User: The target is an integrase DNA-binding domain-containing protein from Sphingomonadaceae.

Target sequence: MLTDAAVRRIKPRDKAFKTQDMHGMYLLVQPGGGRYWRWDYRHDGKRGTVALGVYPNVSLKEARERRENARKLLEKGINPSSYGKLTRGVAAFRPEIRSPPSPTNG

Starting nanobody: QVQLVESGGGLVQPGGSLRLSCVASGFTISGDDMNWFRQAPGKEREFVAGVTFSGGRTYYADSVKGRFTVSRDDAKNTVYLQMNSLKPEDTGVYYCKRIDPFDLDELWGQGTQVTVSS

Predicted starting complex, target first:
Amino acid sequence: MLTDAAVRRIKPRDKAFKTQDMHGMYLLVQPGGGRYWRWDYRHDGKRGTVALGVYPNVSLKEARERRENARKLLEKGINPSSYGKLTRGVAAFRPEIRSPPSPTNG
Amino acid sequence: QVQLVESGGGLVQPGGSLRLSCVASGFTISGDDMNWFRQAPGKEREFVAGVTFSGGRTYYADSVKGRFTVSRDDAKNTVYLQMNSLKPEDTGVYYCKRIDPFDLDELWGQGTQVTVSS
């Protein structure tokens, strides 16, 4: 199980690696500095992966919330891969440079 | 179709400089992390430099720190690698790589040859 402090201190290595949280969620750390929240799941004997966002734009707390929301969609028979694209669409619409307070949805 | 095209490679003497360009077409790079890798003959492809989409942070392999500078110009849909103080060990094919944080697939360019030799 990750903590905010542990995530903040993770450094890229010469190769990509995963740092596990819980329930199949992990942070994928790229050598080029990208840090991506991913969720590996199993459903009806099949496996899949959902992109949950980019650290630090998406915090550990928000990544866990997004994983839970994707899990609920999966239980309703909705493809959780579509969930990742929906969350990206919102992030791409509101650029980081606006200097406003934190987003209302979290 | 989507693609990355590298250019600017060539033959250069040790101590020389080159500037590589990577032009994206079929998509915009503004939401993507962009990386440079290289592959020497008989070796595995290795990370060289990267620039993130958020905050424009840059990262470098230890072997190139202080000599190479990666940058991005999202308006021109282009990533650059400025290579100074080149060494024979920098010889290889240089690849541009796009990482879309929300797409599980990776996109590579076809590469540009850099040869550092007297």
């Amino acid at each position: 199980m990750l903590t905010d402090a542990a995530v903040r201190r993770i450094k890229p290595r010469d190769k990509a690696f995963k740092t596990q949280d819980m329930h199949g969620m992990y942070l994928l750390v790229q050598p080029g500095g990208g840090r991506y929240w991913r969720w590996d799941y199993r459903h009806d004997g099949k496996r899949g992966t959902v992109a949950l966002g980019v650290y630090p734009n998406v915090s550990l707390k928000e990544a866990r919330e997004r994983r839970e929301n994707a899990r609920k969609l999966l239980e309703k028979g909705i493809n959780p891969s579509s969930y990742g694209k929906l969350t990206r669409g919102v992030a791409a619409f509101r650029p980081e440079i606006r200097s406003p307070p934190s987003p209302t949805n979290g | 179709q989507v693609q990355l095209v590298e250019s600017g490679g060539g033959l250069v003497q040790p101590g020389g400089s080159l500037r590589l360009s990577c032009v994206a077409s079929g998509f915009t790079i503004s939401g993507d992390d962009m990386n440079w890798f290289r592959q020497a003959p008989g070796k595995e492809r290795e990370f060289v430099a990267g620039v993130t989409f958020s905050g424009g942070r840059t990262y470098y392999a230890d072997s190139v720190k202080g000599r190479f500078t990666v940058s991005r110009d999202d308006a021109k849909n282009t990533v650059y690698l400025q290579m100074n103080s080149l060494k024979p060990e920098d010889t290889g094919v240089y690849y541009c790589k796009r990482i879309d944080p929300f797409d599980l697939d990776e996109l590579w360019g076809q590469g540009t040859q850099v040869t550092v030799s007297s």

All structures and binding changes here are computed predictions, not laboratory measurements.

What do G50L and T52D, both in the binder's CDR2, do in the first round?

Advisor: Predicted affinity decreases sharply. In the starting design, T52 rests against target G33 and G50 grazes target G32. Such a close approach to bare backbone may leave little room for bulk or charge, but the variant has no reliable modelled pose to check. The starting design remains the template, the best so far on which each round builds.

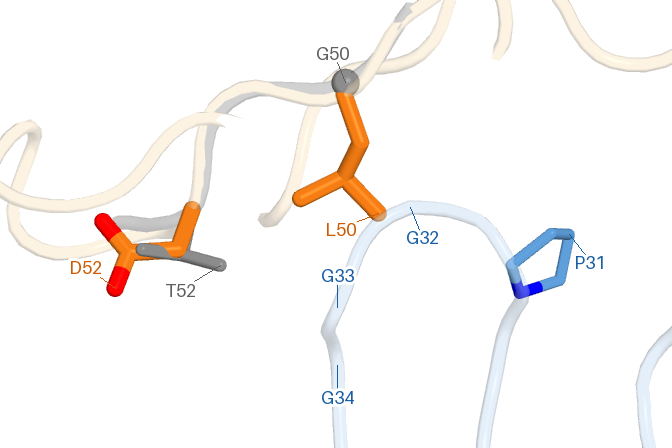
T52D and G50L are laid onto the earlier pose near target G32 and G33, with old side chains gray, new ones orange and target residues blue. Here and below, any dashes link polar atoms that lie close in one sampled model; the text goes by what most predictions agree on, which may be fewer bonds.

User: What about T52E with N35D in CDR1?

Advisor: Again predicted affinity decreases steeply, and the binder cannot be placed with confidence. N35 only brushes target G32 in the template. Both rounds put an acid where T52 meets target G33, suggesting that charge is unwelcome there, though neither isolates it.

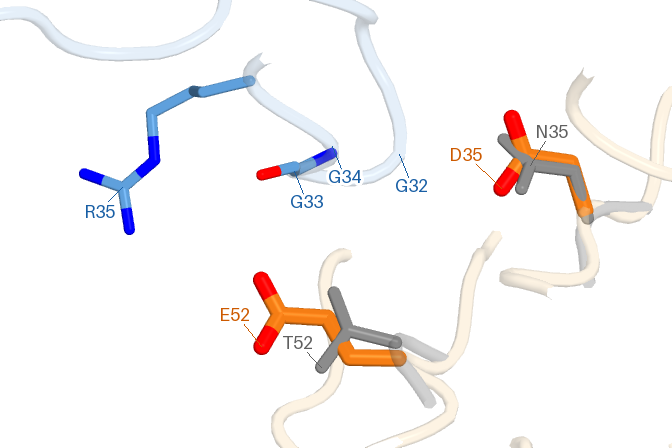
T52E and N35D are overlaid on the earlier pose beside target G32, G33 and R35.

User: And S54N in CDR2 with D103T in CDR3?

Advisor: Predicted affinity increases, and both substitutions enter the template. N54 keeps serine's hydrogen bond to target N57, packs against that residue and adds a hydrogen bond to the target's Y55 backbone. The binder shifts, gaining a backbone hydrogen bond from F102 to target R38 and contact between L104 and target L28. Position 103 makes no lasting contact either way, so the longer amide at 54 is the likelier contributor.

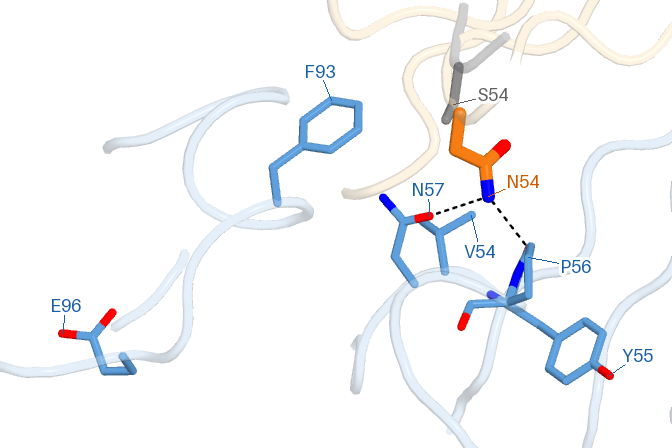
S54N is shown with target Y55, P56 and N57.

User: How do F53Y and R57E in CDR2 fare?

Advisor: They increase predicted affinity and are both carried forward. Binder R57 touched target P56 but sat near the like-charged target R35; E57 forms a salt bridge with that arginine as the pose adjusts. Either ring at 53 lies against target V54, so turning repulsion into attraction probably matters more.

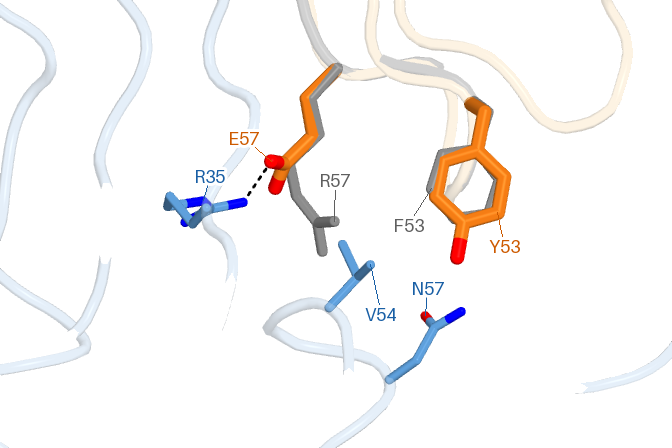
F53Y and R57E appear near target R35 and V54, with the old binder laid onto the new pose.

User: What happens with Y53H and, in CDR3, L104Y?

Advisor: There is a large decrease in predicted affinity. H53 still meets target V54. However, L104 nestled against target L28, Y36 and R38, whereas Y104 contacts R38 and A51. The binder moves, and F102 loses its hydrogen bond to target R38 and its contact with V54. The bulkier tyrosine may displace CDR3.

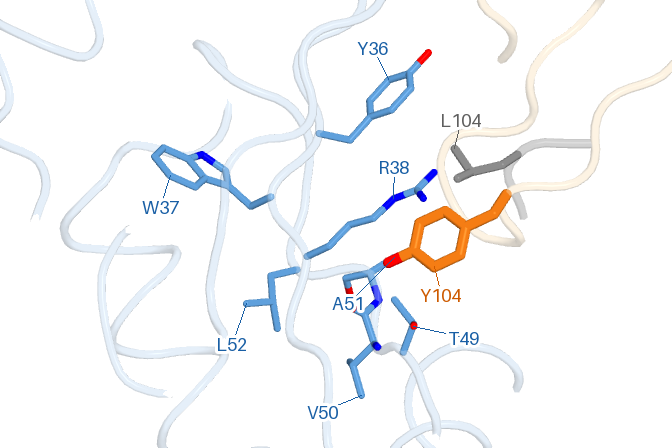
L104Y is shown among target Y36, R38 and A51.

User: What about G26D in CDR1 with Y53V?

Advisor: Predicted affinity decreases. Position 26 has no stable contact before or after. V53 loses tyrosine's contact with target V54, perhaps because it is too short, and the neighbouring binder N54 lets go of target N57.

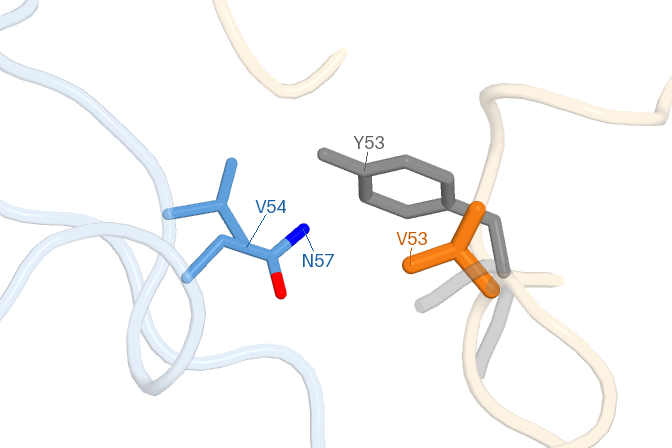
Y53V is shown with target V54 and N57.

User: And D100E with L104W, both in CDR3?

Advisor: This pair greatly decreases predicted affinity, leaving no dependable pose. In the template, D100 forms a salt bridge with target R88. Glutamate keeps the charge but extends it farther, while tryptophan may overfill leucine's place beside target L28, Y36 and R38. Either could be responsible.

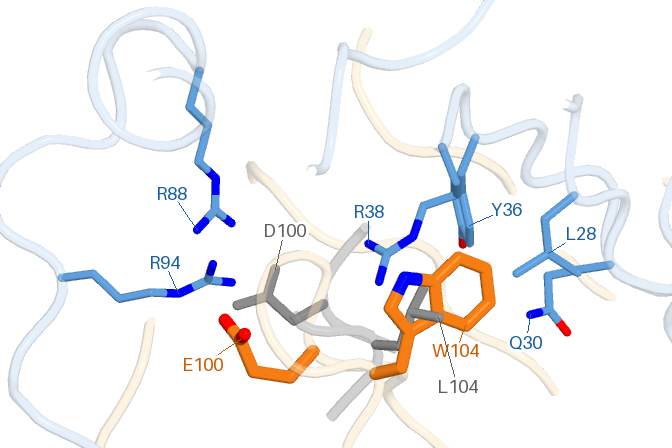
L104W and D100E are superimposed on the earlier pose near target L28, Y36, R38 and R88.

User: What follows from D32S in CDR1 and P101V in CDR3?

Advisor: Predicted affinity decreases markedly. Neither residue at 32 holds a steady contact. P101 lay against target Y36, but V101 meets target V54 instead, and in the altered pose F102 loses its hydrogen bond to target R38 while L104 leaves target L28. Proline's rigidity may help hold the loop in shape.

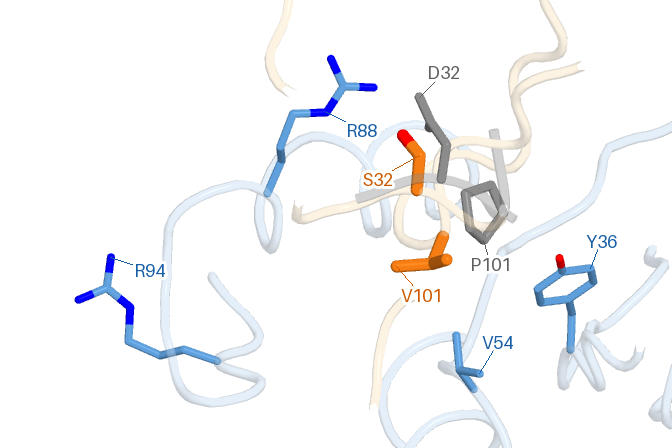
P101V and D32S appear with target Y36, V54 and R88.

User: How about Y53F with Y59L in CDR2?

Advisor: Predicted affinity decreases heavily, and the binder's placement becomes uncertain. Phenylalanine at 53 already contacted target V54 in earlier templates, so suspicion falls more on Y59L. Y59 covers target P12, G32 and G33, a surface that plausibly suits a flat ring better than a branched leucine.

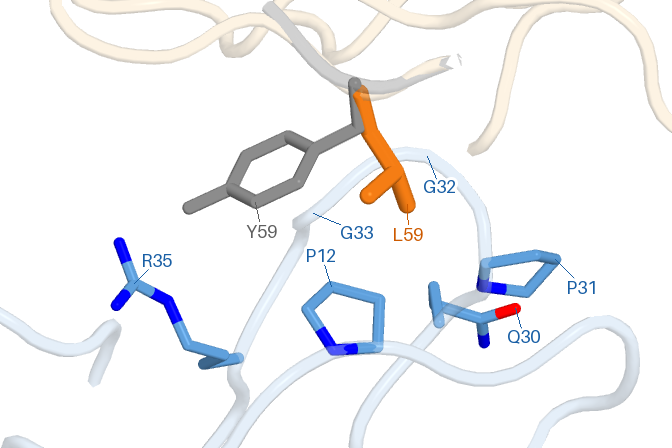
Y59L is laid onto the earlier pose by target P12, G32 and G33.

User: What do G50L and N54W do together?

Advisor: They decrease predicted affinity sharply, with no trustworthy pose. Tryptophan is unlikely to reproduce N54's hydrogen bonds to target Y55 and N57, and leucine at 50 may crowd target G32.

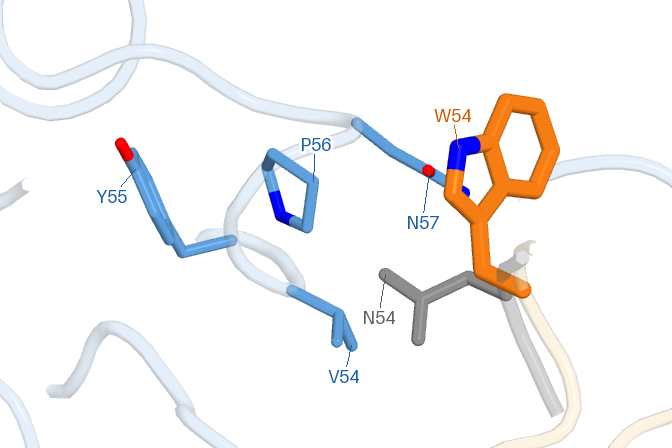
N54W is overlaid on the earlier pose beside target Y55, P56 and N57.

User: And G50F with L104F?

Advisor: The decrease in predicted affinity is again large, and the new contacts cannot be read reliably. One ring replaces the glycine beside target G32, and another the leucine against target L28, Y36 and R38. Crowding at either site would fit the earlier rounds.

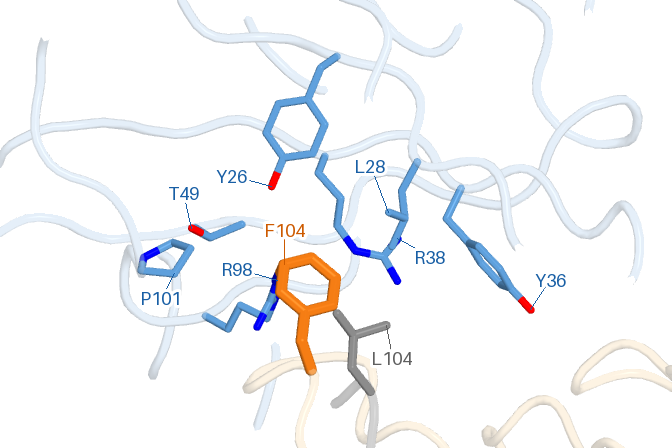
L104F is shown with target L28, Y36 and R38.

User: What about I99V and P101S in CDR3?

Advisor: Predicted affinity decreases steeply, and no convincing pose emerges. In the template, I99 presses against target Q30 and Y36, and P101 shares that tyrosine. Shortening one and making the other polar and flexible probably removes nonpolar cover from the ring.

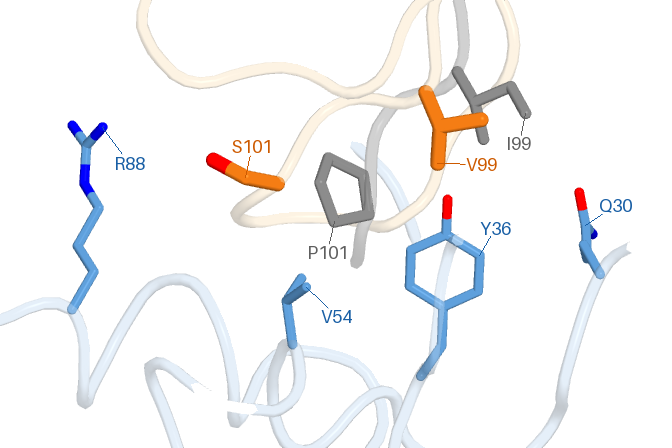
I99V and P101S appear near target Q30, Y36 and V54.

User: How do D100T and E106K, also in CDR3, turn out?

Advisor: They bring a large decrease in predicted affinity, with the pose unresolved. Threonine lacks the charge that paired D100 with target R88. E106 has no stable contact, but both substitutions make the loop more positive, which may be unfavorable near the target's arginines.

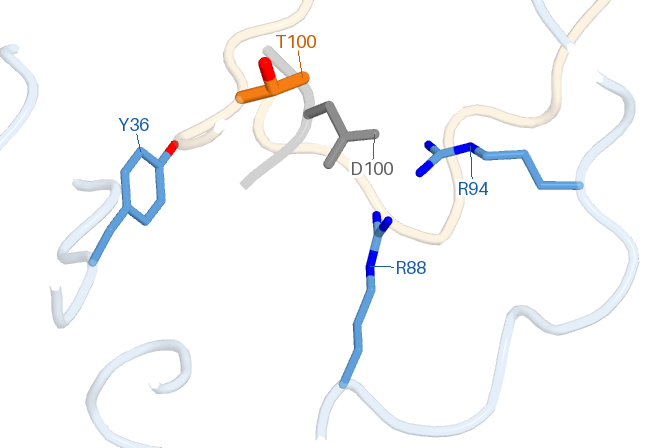
D100T is placed on the earlier pose with target Y36, R88 and R94.

User: What happens with G31M in CDR1 and L104V?

Advisor: Predicted affinity is essentially unchanged, so the template stays. G31 only skimmed target R88, whereas M31 makes a backbone hydrogen bond to it and packs against it and target A91. V104 keeps target R38 but trades L28 and Y36 for T49. As the binder shifts, T103 gains a backbone hydrogen bond to target R38, while N54 and E57 lose target N57 and R35, respectively. Gains and losses appear to cancel.

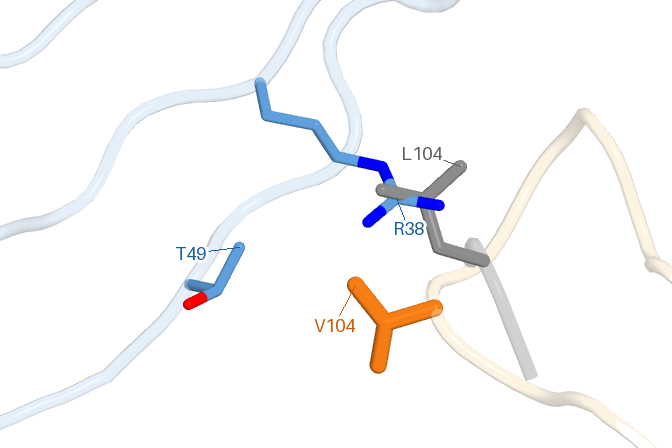
L104V is shown by target R38 and T49, with the old binder laid onto the new pose.

User: And G31A with Y59G?

Advisor: Predicted affinity decreases greatly. A31, like glycine, makes only glancing contact. G59 gives up tyrosine's packing against target P12, G32 and G33, and F102 loses its hydrogen bond to target R38. Together with the Y59L round, this suggests that the ring at 59 matters.

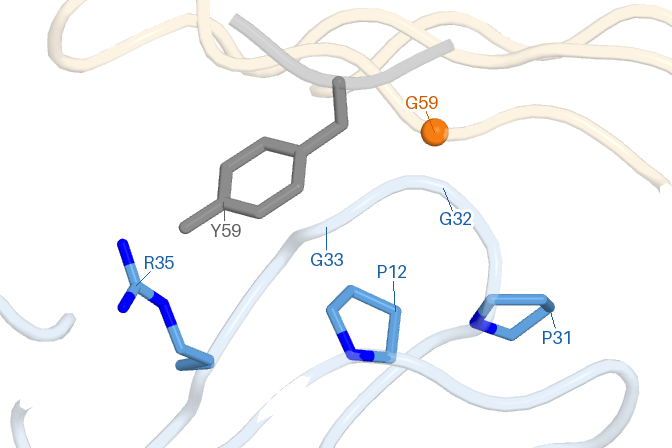
Y59G appears with target P12, G32 and G33.

User: What about Y53N and N54D?

Advisor: A sharp decrease in predicted affinity follows. N53 scarcely reaches target V54, and D54 loses the hydrogen bonds to target Y55 and N57. Aspartate resembles asparagine in shape but lacks its hydrogen bond donor, which may explain that loss.

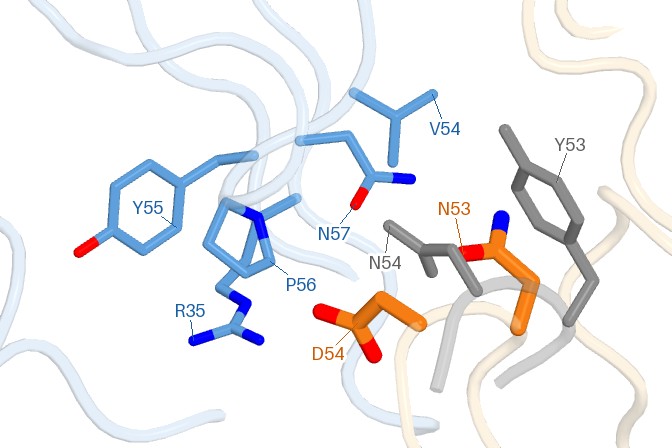
N54D and Y53N are shown beside target V54, Y55 and N57.

User: What do N35D and, in CDR3, F102Y do?

Advisor: Predicted affinity increases, and both join the template. Y102 keeps the backbone hydrogen bond to target R38 and the packing against A51 and V54, while exchanging target R88 for G53, Y83, G84 and K85. In the shifted pose, D100 pairs with target K85 instead of R88. D35, like asparagine, just grazes target G32, so tyrosine's broader contact is the likelier cause. N35D being tolerated here also points toward T52E in the second round.

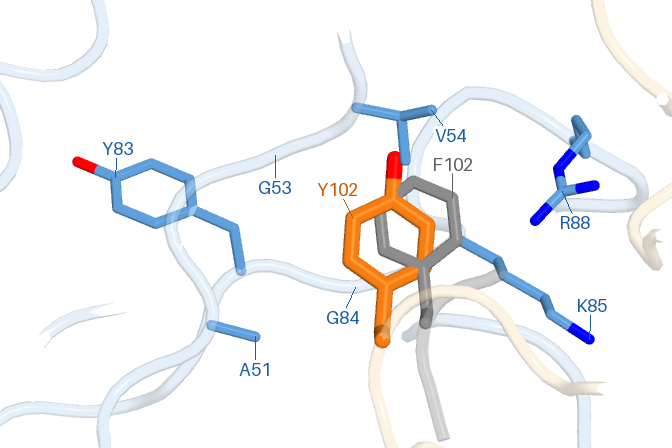
F102Y is shown among target A51, V54, Y83 and K85.

User: Which design is best overall?

Advisor: The one carrying N35D, F53Y, S54N, R57E, F102Y and D103T. Its predicted affinity is far above that of the starting design, and its interface is confidently modelled.

Final sequence: QVQLVESGGGLVQPGGSLRLSCVASGFTISGDDMDWFRQAPGKEREFVAGVTYNGGETYYADSVKGRFTVSRDDAKNTVYLQMNSLKPEDTGVYYCKRIDPYTLDELWGQGTQVTVSS

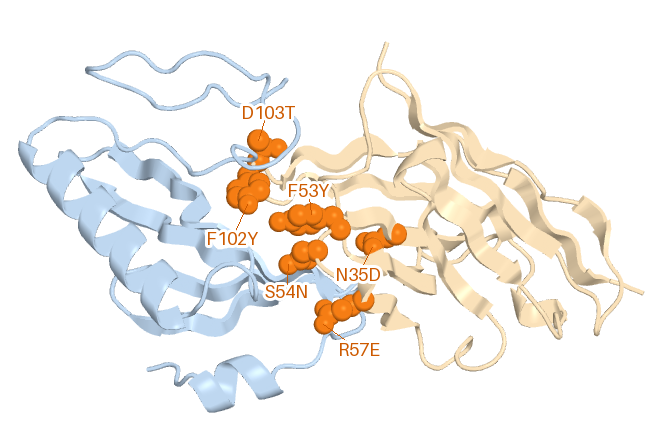
The whole final complex shows the target in pale blue and the binder in pale orange, with side chains that differ from the start as orange spheres.

User: What does this target want from a binder?

Advisor: Substitutions came in pairs, so individual preferences are inferences. In CDR2, the predictions favor a large aromatic at 53 against target V54, asparagine at 54 bonding to target Y55 and N57, an acid at 57 facing target R35, and tyrosine at 59 over target P12, G32 and G33. Binder F47 and T52 also rest on the target's P31 to G33 stretch.

Around target Y36, they favor keeping the binder's hydrogen-bonding D33 and nonpolar I99, P101 and L104. Tyrosine at 102 spans target A51 and V54 and the Y83 to K85 loop, with its backbone bonded to target R38, while binder D32 and D100 pair with target K85.

The predictions argue against bulk at binder position 50, acids at 52 and aromatics at 104, and against giving up the six-membered rings at 53 and 59, the amide at 54, the aspartate at 100 or the proline at 101.